# Tuning a minibinder against papillomavirus E6

The target is protein E6 from Papillomaviridae: MARPRPMLGKLCMWCHEPLTNLDALNFLECNLSMVWRNGTPYGACKACVEFQCFLEVYLHSEGDYRPREVAQEVGRSLCDVRVRCWSCSKPLTKNEKQEIELLGKPLTKVRHKEWRALCYNCGLPRHDREWLPVIEGDCSI

The starting minibinder: MRLSERKIVRLAEAMAYLAKRRAREGGKAEGKRVLRSMLSQLVRMEGREDLPEAVERFVDRVSDDDLEDFDNRAFERSIAELLREIFAER

The two are predicted to dock like this:
Amino acid sequence: MARPRPMLGKLCMWCHEPLTNLDALNFLECNLSMVWRNGTPYGACKACVEFQCFLEVYLHSEGDYRPREVAQEVGRSLCDVRVRCWSCSKPLTKNEKQEIELLGKPLTKVRHKEWRALCYNCGLPRHDREWLPVIEGDCSI
Amino acid sequence: MRLSERKIVRLAEAMAYLAKRRAREGGKAEGKRVLRSMLSQLVRMEGREDLPEAVERFVDRVSDDDLEDFDNRAFERSIAELLREIFAER
Repeated sequence: MARPRPMLGKLCMWCHEPLTNLDALNFLECNLSMVWRNGTPYGACKACVEFQCFLEVYLHSEGDYRPREVAQEVGRSLCDVRVRCWSCSKPLTKNEKQEIELLGKPLTKVRHKEWRALCYNCGLPRHDREWLPVIEGDCSI
Repeated sequence: MRLSERKIVRLAEAMAYLAKRRAREGGKAEGKRVLRSMLSQLVRMEGREDLPEAVERFVDRVSDDDLEDFDNRAFERSIAELLREIFAER
């Protein structure tokens, strides 16, 4: 496993800012892969990762699906399906997917037959709720 | 990519919100850095090699009020104007 230090100081592929310690740690926690351009390795900073996650859902959502529908489409149990958080991009744990299944929470399909849902951490406090109303688009008018 | 006016407005709202949240957490400079990053990503996605300077000018004009006042819709509208340019068909 690469330590956060190997990514420290590398450039973000999107904003071209050097990765901080927190960016490097987040890159590892999101299980992201370096991109090579003209022999130069690039990572992604936390802010750019979060924005790209947001954009994928906001611009490229192909609909919301119940866990049973996801399992039927993929032909596997939801716990064996790769699901990323649409807020932070981290892969959901088996426990998080089990809770989604138990509670019947929807998953969002995005491009390339990928799936998004909200992880425990991103679904918790009032900060999340301020963000969520904008994304959910609960239209009062 | 072509975006409807409704999607542009809602994207602008989301970007303003994120910039303000980051400014609250990490100060004005962090809010502006995140906004610049988001706009630069969209410019790159859309292949608008003519717009990086416009993004820099826009971010340079962002005021403290833009980042601190969650009820100020003028900031959202200014972002939407730039988004219309970024997503304009050529």

All structures and outcomes here are computed predictions, and none has been measured in the lab.

## The helices facing the target's Trp14, Phe51 and Tyr58

The first candidate combines R10L, A14L, Q41F and R44K. In the starting design, our initial template, the binder's Arg10 rests on target Tyr58 and its Ala14 on Phe54. Its Gln41 and Arg44 both touch target Trp14 and hydrogen-bond to Gln52 and His16, respectively. If these edits are introduced, binding is predicted to weaken. No reliable pose emerges, so the cause is unclear, though losing Gln41's hydrogen bond may contribute.

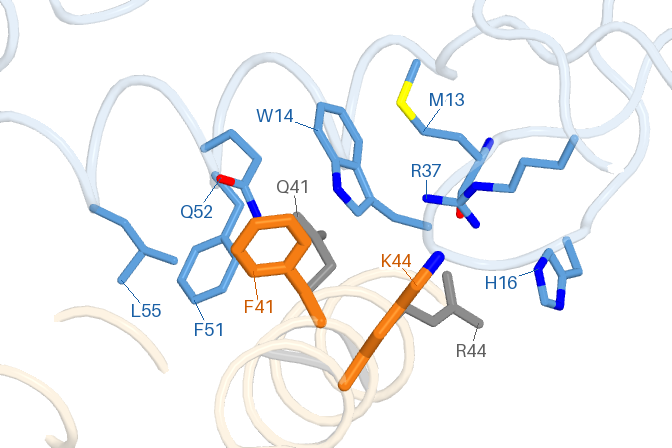
Q41F and R44K overlaid on the template's pose near target Trp14, His16 and Gln52, with old side chains gray, new ones orange and target residues blue. Throughout, dashed lines are the polar contacts of just the one model drawn; the text follows the consensus of the predictions, so the two can differ.

S37D and L42P both fall in the binder's second helix, where Ser37 grazes target Cys15 and Cys48, and Leu42 lies against target Phe51 and Leu55. If they go ahead, the template is expected to remain the far better binder. The candidate cannot be placed with confidence. Proline lacks the backbone NH that a helix needs, so it may distort this segment while removing a hydrophobic contact.

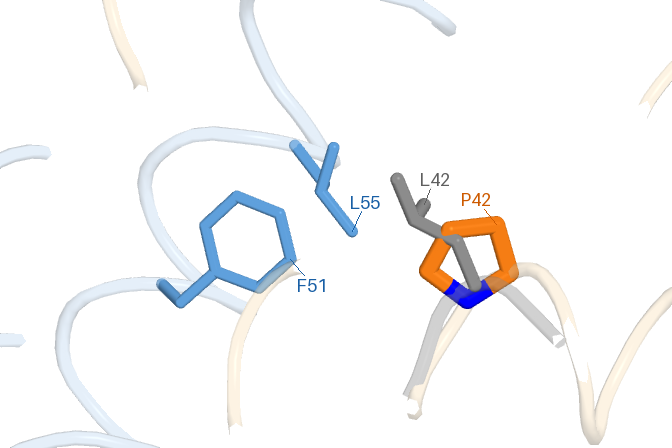
L42P overlaid on the template's pose beside target Phe51 and Leu55.

S37E changes the same serine, while Q41V replaces a glutamine nestled among target Trp14, Cys48, Phe51 and Gln52. With this pair, the candidate likely ranks below the template in predicted binding. Its position is uncertain, but valine is shorter than glutamine and has no side-chain group to hydrogen-bond with Gln52, a plausible cost.

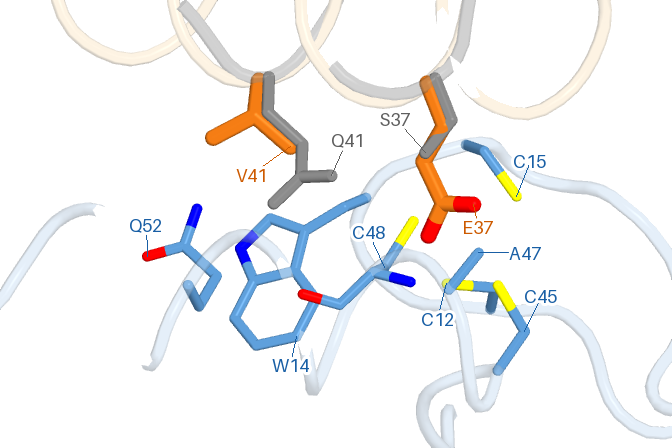
Q41V and S37E overlaid on the template's pose near target Trp14, Cys15, Cys48 and Gln52.

Next come R21K and R44E. The binder's Arg21 has no lasting partner, while its Arg44 hydrogen-bonds to target His16 and the backbone of Trp14. Basically, these edits leave predicted binding about where it is, and the template stays. In a shifted pose, Lys21 forms a salt bridge with target Glu130, and Glu44 forms one with target Arg37. These gains may offset first-helix contacts lost at target Phe51, Phe54 and Tyr58.

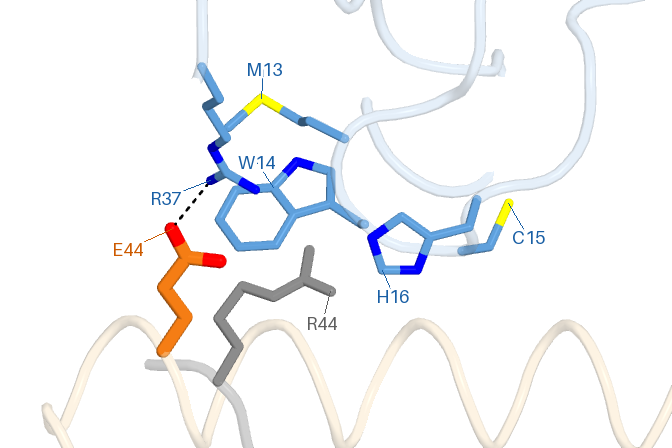
R44E beside target Trp14, His16 and Arg37.

M15Y and Q41W replace binder residues that touch target Phe51 from different helices. Edited this way, the binder is predicted to hold the target far less strongly. There is no dependable pose to inspect, but the larger aromatic side chains may crowd Phe51.

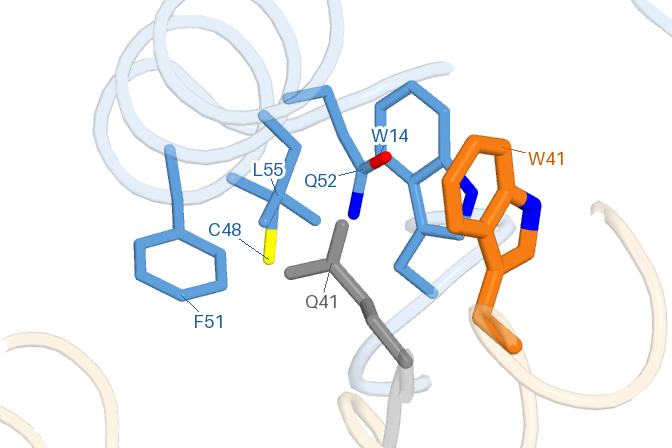
Q41W among target Trp14, Cys48, Phe51 and Gln52.

R10T and L11E sit in the binder's first helix, where both old residues touch target Tyr58 and Leu11 also meets target Phe54. Introducing them is expected to weaken binding sharply. The modelled complex is too uncertain to read, although pressing a charged glutamate against aromatic rings, away from water, would probably be costly.

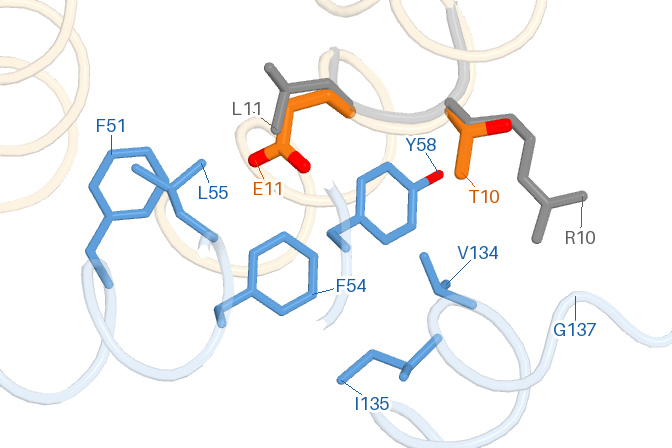
R10T and L11E overlaid on the template's pose near target Phe54, Leu55 and Tyr58.

Q41E and L42G alter neighbors on the binder that share target Phe51 and also reach Gln52 and Leu55, respectively. If they go ahead, the template is predicted to be much the stronger binder. No trustworthy pose results. Glycine gives up leucine's packing and tends to loosen helices, while glutamate may bring an unwelcome charge into a largely nonpolar patch.

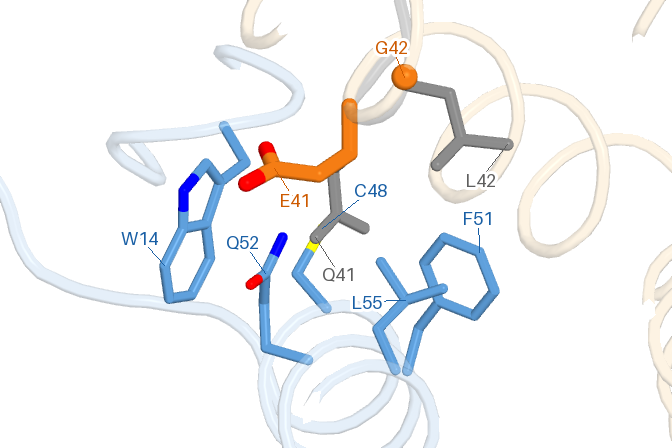
Q41E and L42G overlaid on the template's pose beside target Phe51, Gln52 and Leu55.

## Around the target's Glu50 and Trp131

L18V shortens a binder residue resting on target Trp131, and R44A removes the arginine bonded to target Trp14 and His16. With these edits, the candidate ranks far above the template in predicted binding and becomes the new template.

The pose shifts: Val18 touches target Glu130 and Trp131, Ala44 has no steady partner, and the binder's Lys7 hydrogen-bonds to the backbone of target Tyr58. Shedding the long arginine may let the binder settle more comfortably, but neither edit is tested alone.

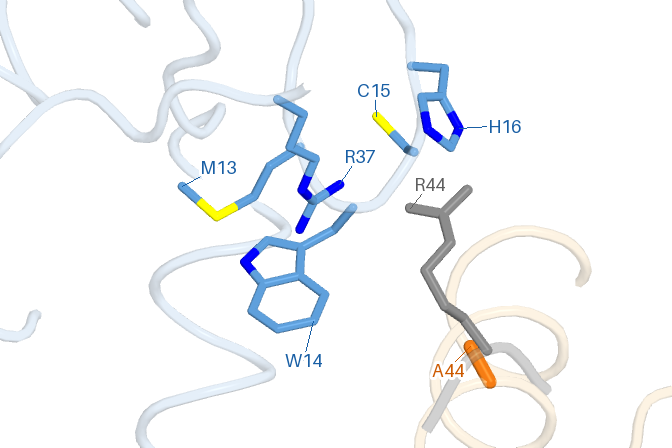
R44A near target Trp14, His16 and Arg37.

R6S, A14V, V18K and R22K run along the first helix. In this template, Arg6 brushes target Ser140, Ala14 and Val18 touch target Trp131, and Arg22 pairs with target Glu130. Basically, the set pushes computed binding steeply downward. The binder moves, bringing Val14 to target Glu50, Lys18 to Ala47 and Lys22 to Glu17. That last contact is a salt bridge, but it apparently cannot repay the hydrogen bonds lost at target Tyr58 and Val134.

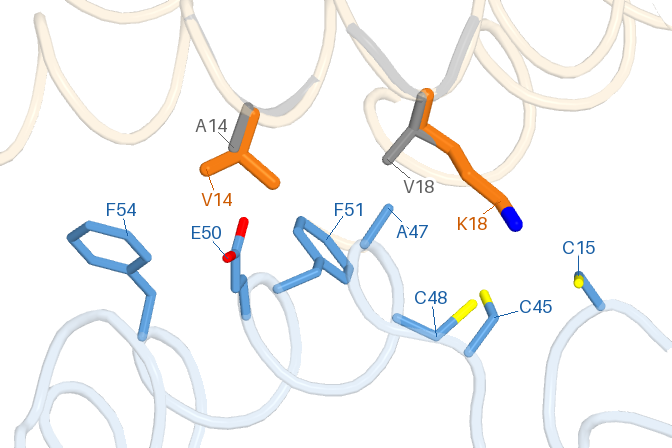
V18K and A14V near target Ala47, Glu50 and Phe51, with the old binder overlaid on the new pose.

Another candidate carries V9A, V18M, R22Y and N72S. The binder's Val9 and Asn72 make no steady contact, while its Val18 and Arg22 both engage target Glu130. So edited, the binder is predicted to bind more strongly, and all four edits carry forward.

In the shifted pose, Tyr22 leans on target Ala47 and hydrogen-bonds to Glu50, while Met18 only skims that area. The binder's Arg21 gains a salt bridge to Glu50, and its Met15 regains target Phe51. A better fit along this target helix may explain the gain.

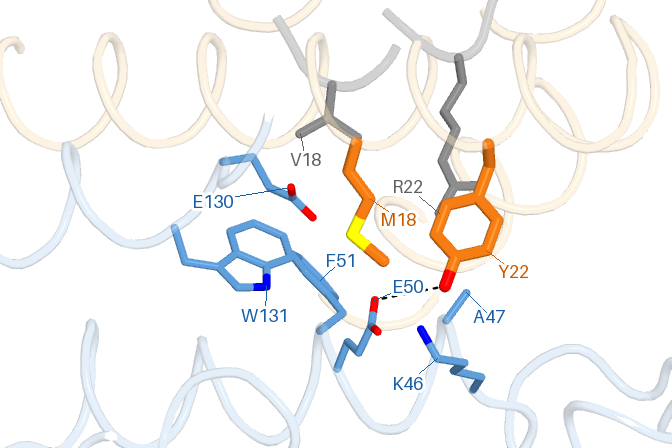
V18M and R22Y with target Ala47, Glu50, Phe51, Glu130 and Trp131.

## Along the target helix from Lys46 to Leu59

R6L, K7L, R21Q and M38I come as a group. The binder's Arg6 and Arg21 form salt bridges with target Asp138 and Glu50, its Lys7 touches Tyr58, and its Met38 lies on Phe51. If the group is introduced, predicted binding weakens greatly. The pose moves, with Leu7 still on target Tyr58 and Ile38 meeting target Ala47, Cys48 and Phe51. Both salt bridges vanish, which probably outweighs the added packing.

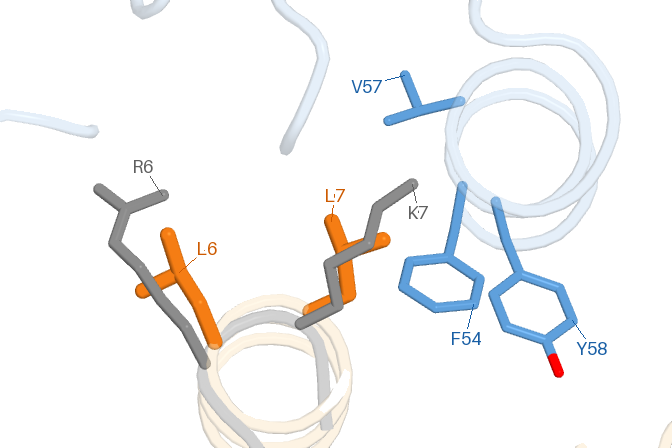
K7L and R6L near target Phe54, Val57 and Tyr58, with the old binder overlaid on the new pose.

R10V and L42F replace the binder's Arg10, now on target Val134, and its Leu42, on Phe51 and Leu55. If they go ahead, the template is expected to stay the better binder. Val10 reaches target Tyr58 and Phe42 keeps leucine's partners, but the binder's Met1 and Leu3 leave target Leu59. That looser N-terminal end may account for the decline.

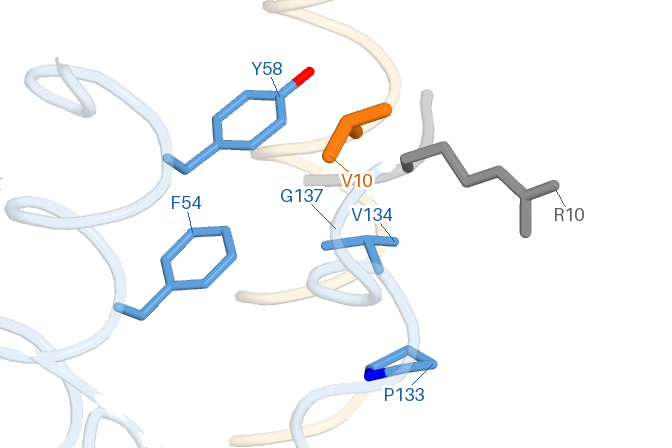
R10V among target Phe54, Tyr58 and Val134.

M38F and Q41K change second-helix residues that both contact target Phe51, with Gln41 still hydrogen-bonded to target Gln52. With this pair, the candidate likely falls far below the template in modelled binding. No convincing pose is found. A rigid ring and a new positive charge may both fit poorly around Phe51.

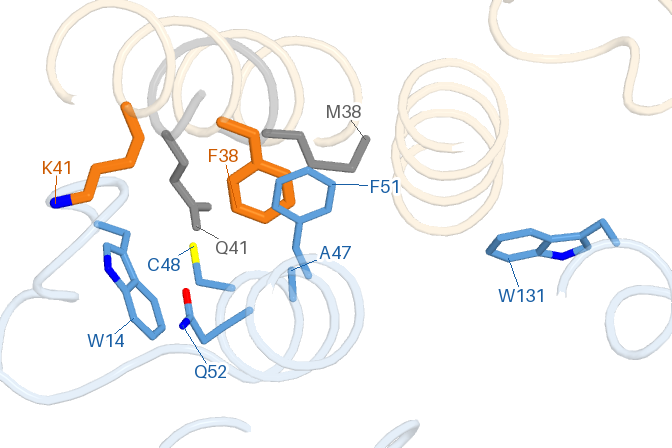
Q41K and M38F beside target Trp14, Phe51 and Gln52.

R10M and S37F revisit the binder's Arg10, on target Val134, and its Ser37, which lightly touches target Trp14, Cys15 and Cys48. Basically, they drive predicted binding far down. Met10 meets target Tyr58 and Phe37 meets Cys15, but the binder shifts, parting its Arg6 from Asp138 and its Lys7 from Tyr58. Position 37 may suit a small residue, though it is never varied alone.

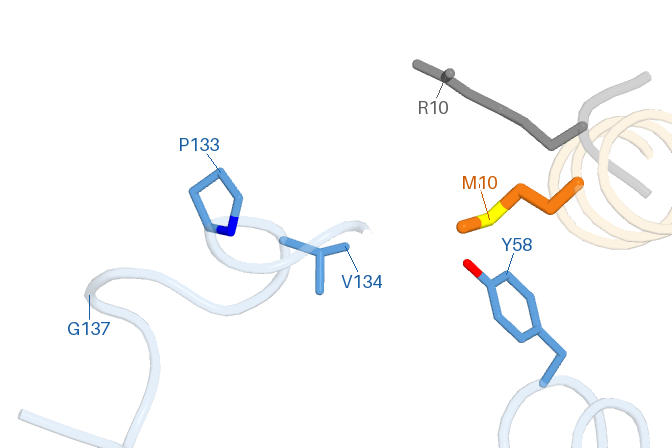
R10M near target Tyr58, Pro133 and Val134.

L3P alters a binder loop residue resting on target Leu59. Its companion, R21L, removes an arginine that pairs with target Glu50 but sits near the like-charged Lys46. Edited this way, the binder is expected to bind far less strongly. Pro3 scarcely reaches Leu59, and Leu21 finds no stable partner. Any relief from charge repulsion seems too small to cover the lost packing and salt bridge.

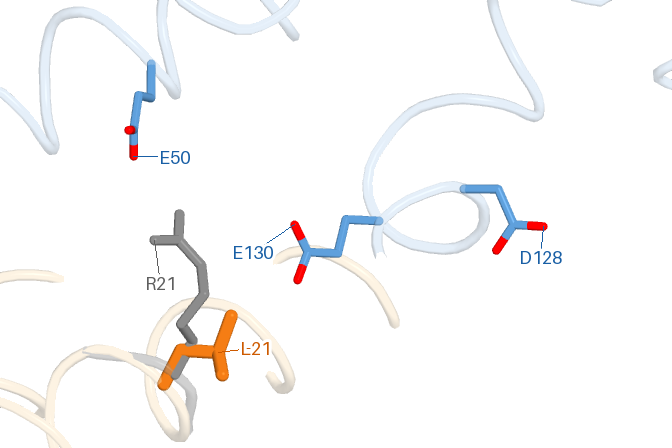
R21L with target Glu50, Asp128 and Glu130.

M18L and P52E change the binder's Met18, which skims target Ala47, Glu50 and Phe51, and its Pro52, a third-helix residue with no steady target contact. If they are introduced, binding is predicted to improve, and both are kept.

Leucine, the starting residue at position 18, now fits against target Glu50, Phe51 and Phe54. The binder's Tyr17 gains target Phe54 and Pro133, and its Leu11 gains Leu55, although its Lys7 leaves Tyr58. Closer hydrophobic packing is a likely reason, but an indirect effect of P52E cannot be excluded.

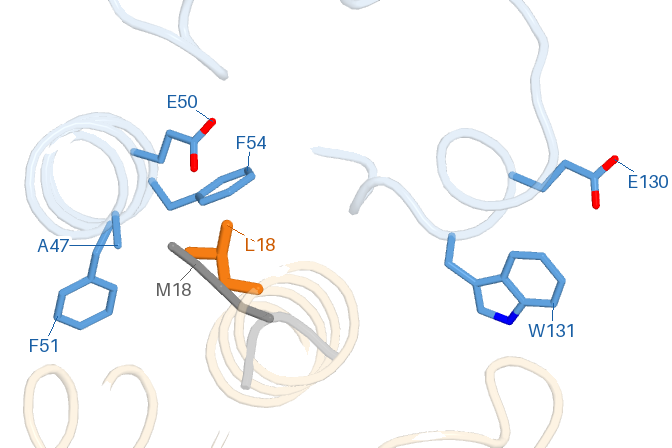
M18L among target Glu50, Phe51 and Phe54.

## The whole interface

This last candidate is the best overall, with predicted binding far above the start. It differs from the starting design by V9A, R22Y, R44A, P52E and N72S.

Its sequence: MRLSERKIARLAEAMAYLAKRYAREGGKAEGKRVLRSMLSQLVAMEGREDLEEAVERFVDRVSDDDLEDFDSRAFERSIAELLREIFAER

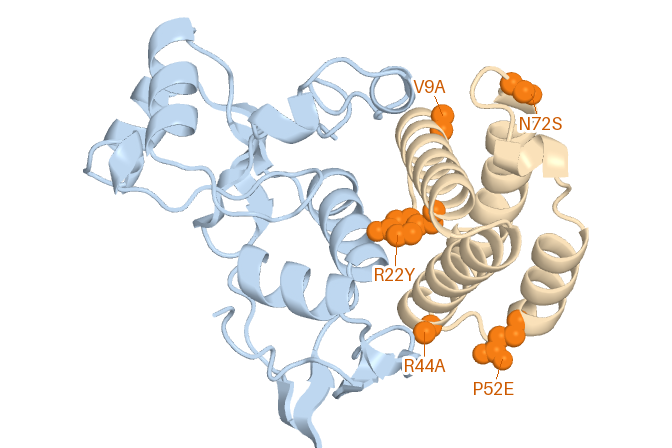
The final complex, with the target pale blue, the binder pale orange and side chains that differ from the start as orange spheres.

The predictions favor a binder that covers the target's Phe51, Phe54, Leu55 and Leu59 with nonaromatic, hydrophobic side chains. Here those are Leu3, Leu11, Ala14, Met15, Leu18, Met38, Leu42 and Met45. The binder's Tyr17 extends this surface toward target Trp131 and Pro133, and its Arg10 lies along target Tyr58.

Around that core, they favor matched polar partners: binder Gln41 for target Gln52, binder Arg6 for target Asp138, and binder Arg21 and Tyr22 for target Glu50. Alanine is enough at binder position 44.

Because the edits always come in groups, advice on single positions remains an inference. Still, the predictions point away from proline or glycine at binder position 42, charge at 11 or 18, aromatic bulk at 15, 37, 38 or 42, and loss of the flanking salt bridges. They also favor keeping Arg10 and Gln41, since every candidate that replaces either is predicted to bind less well.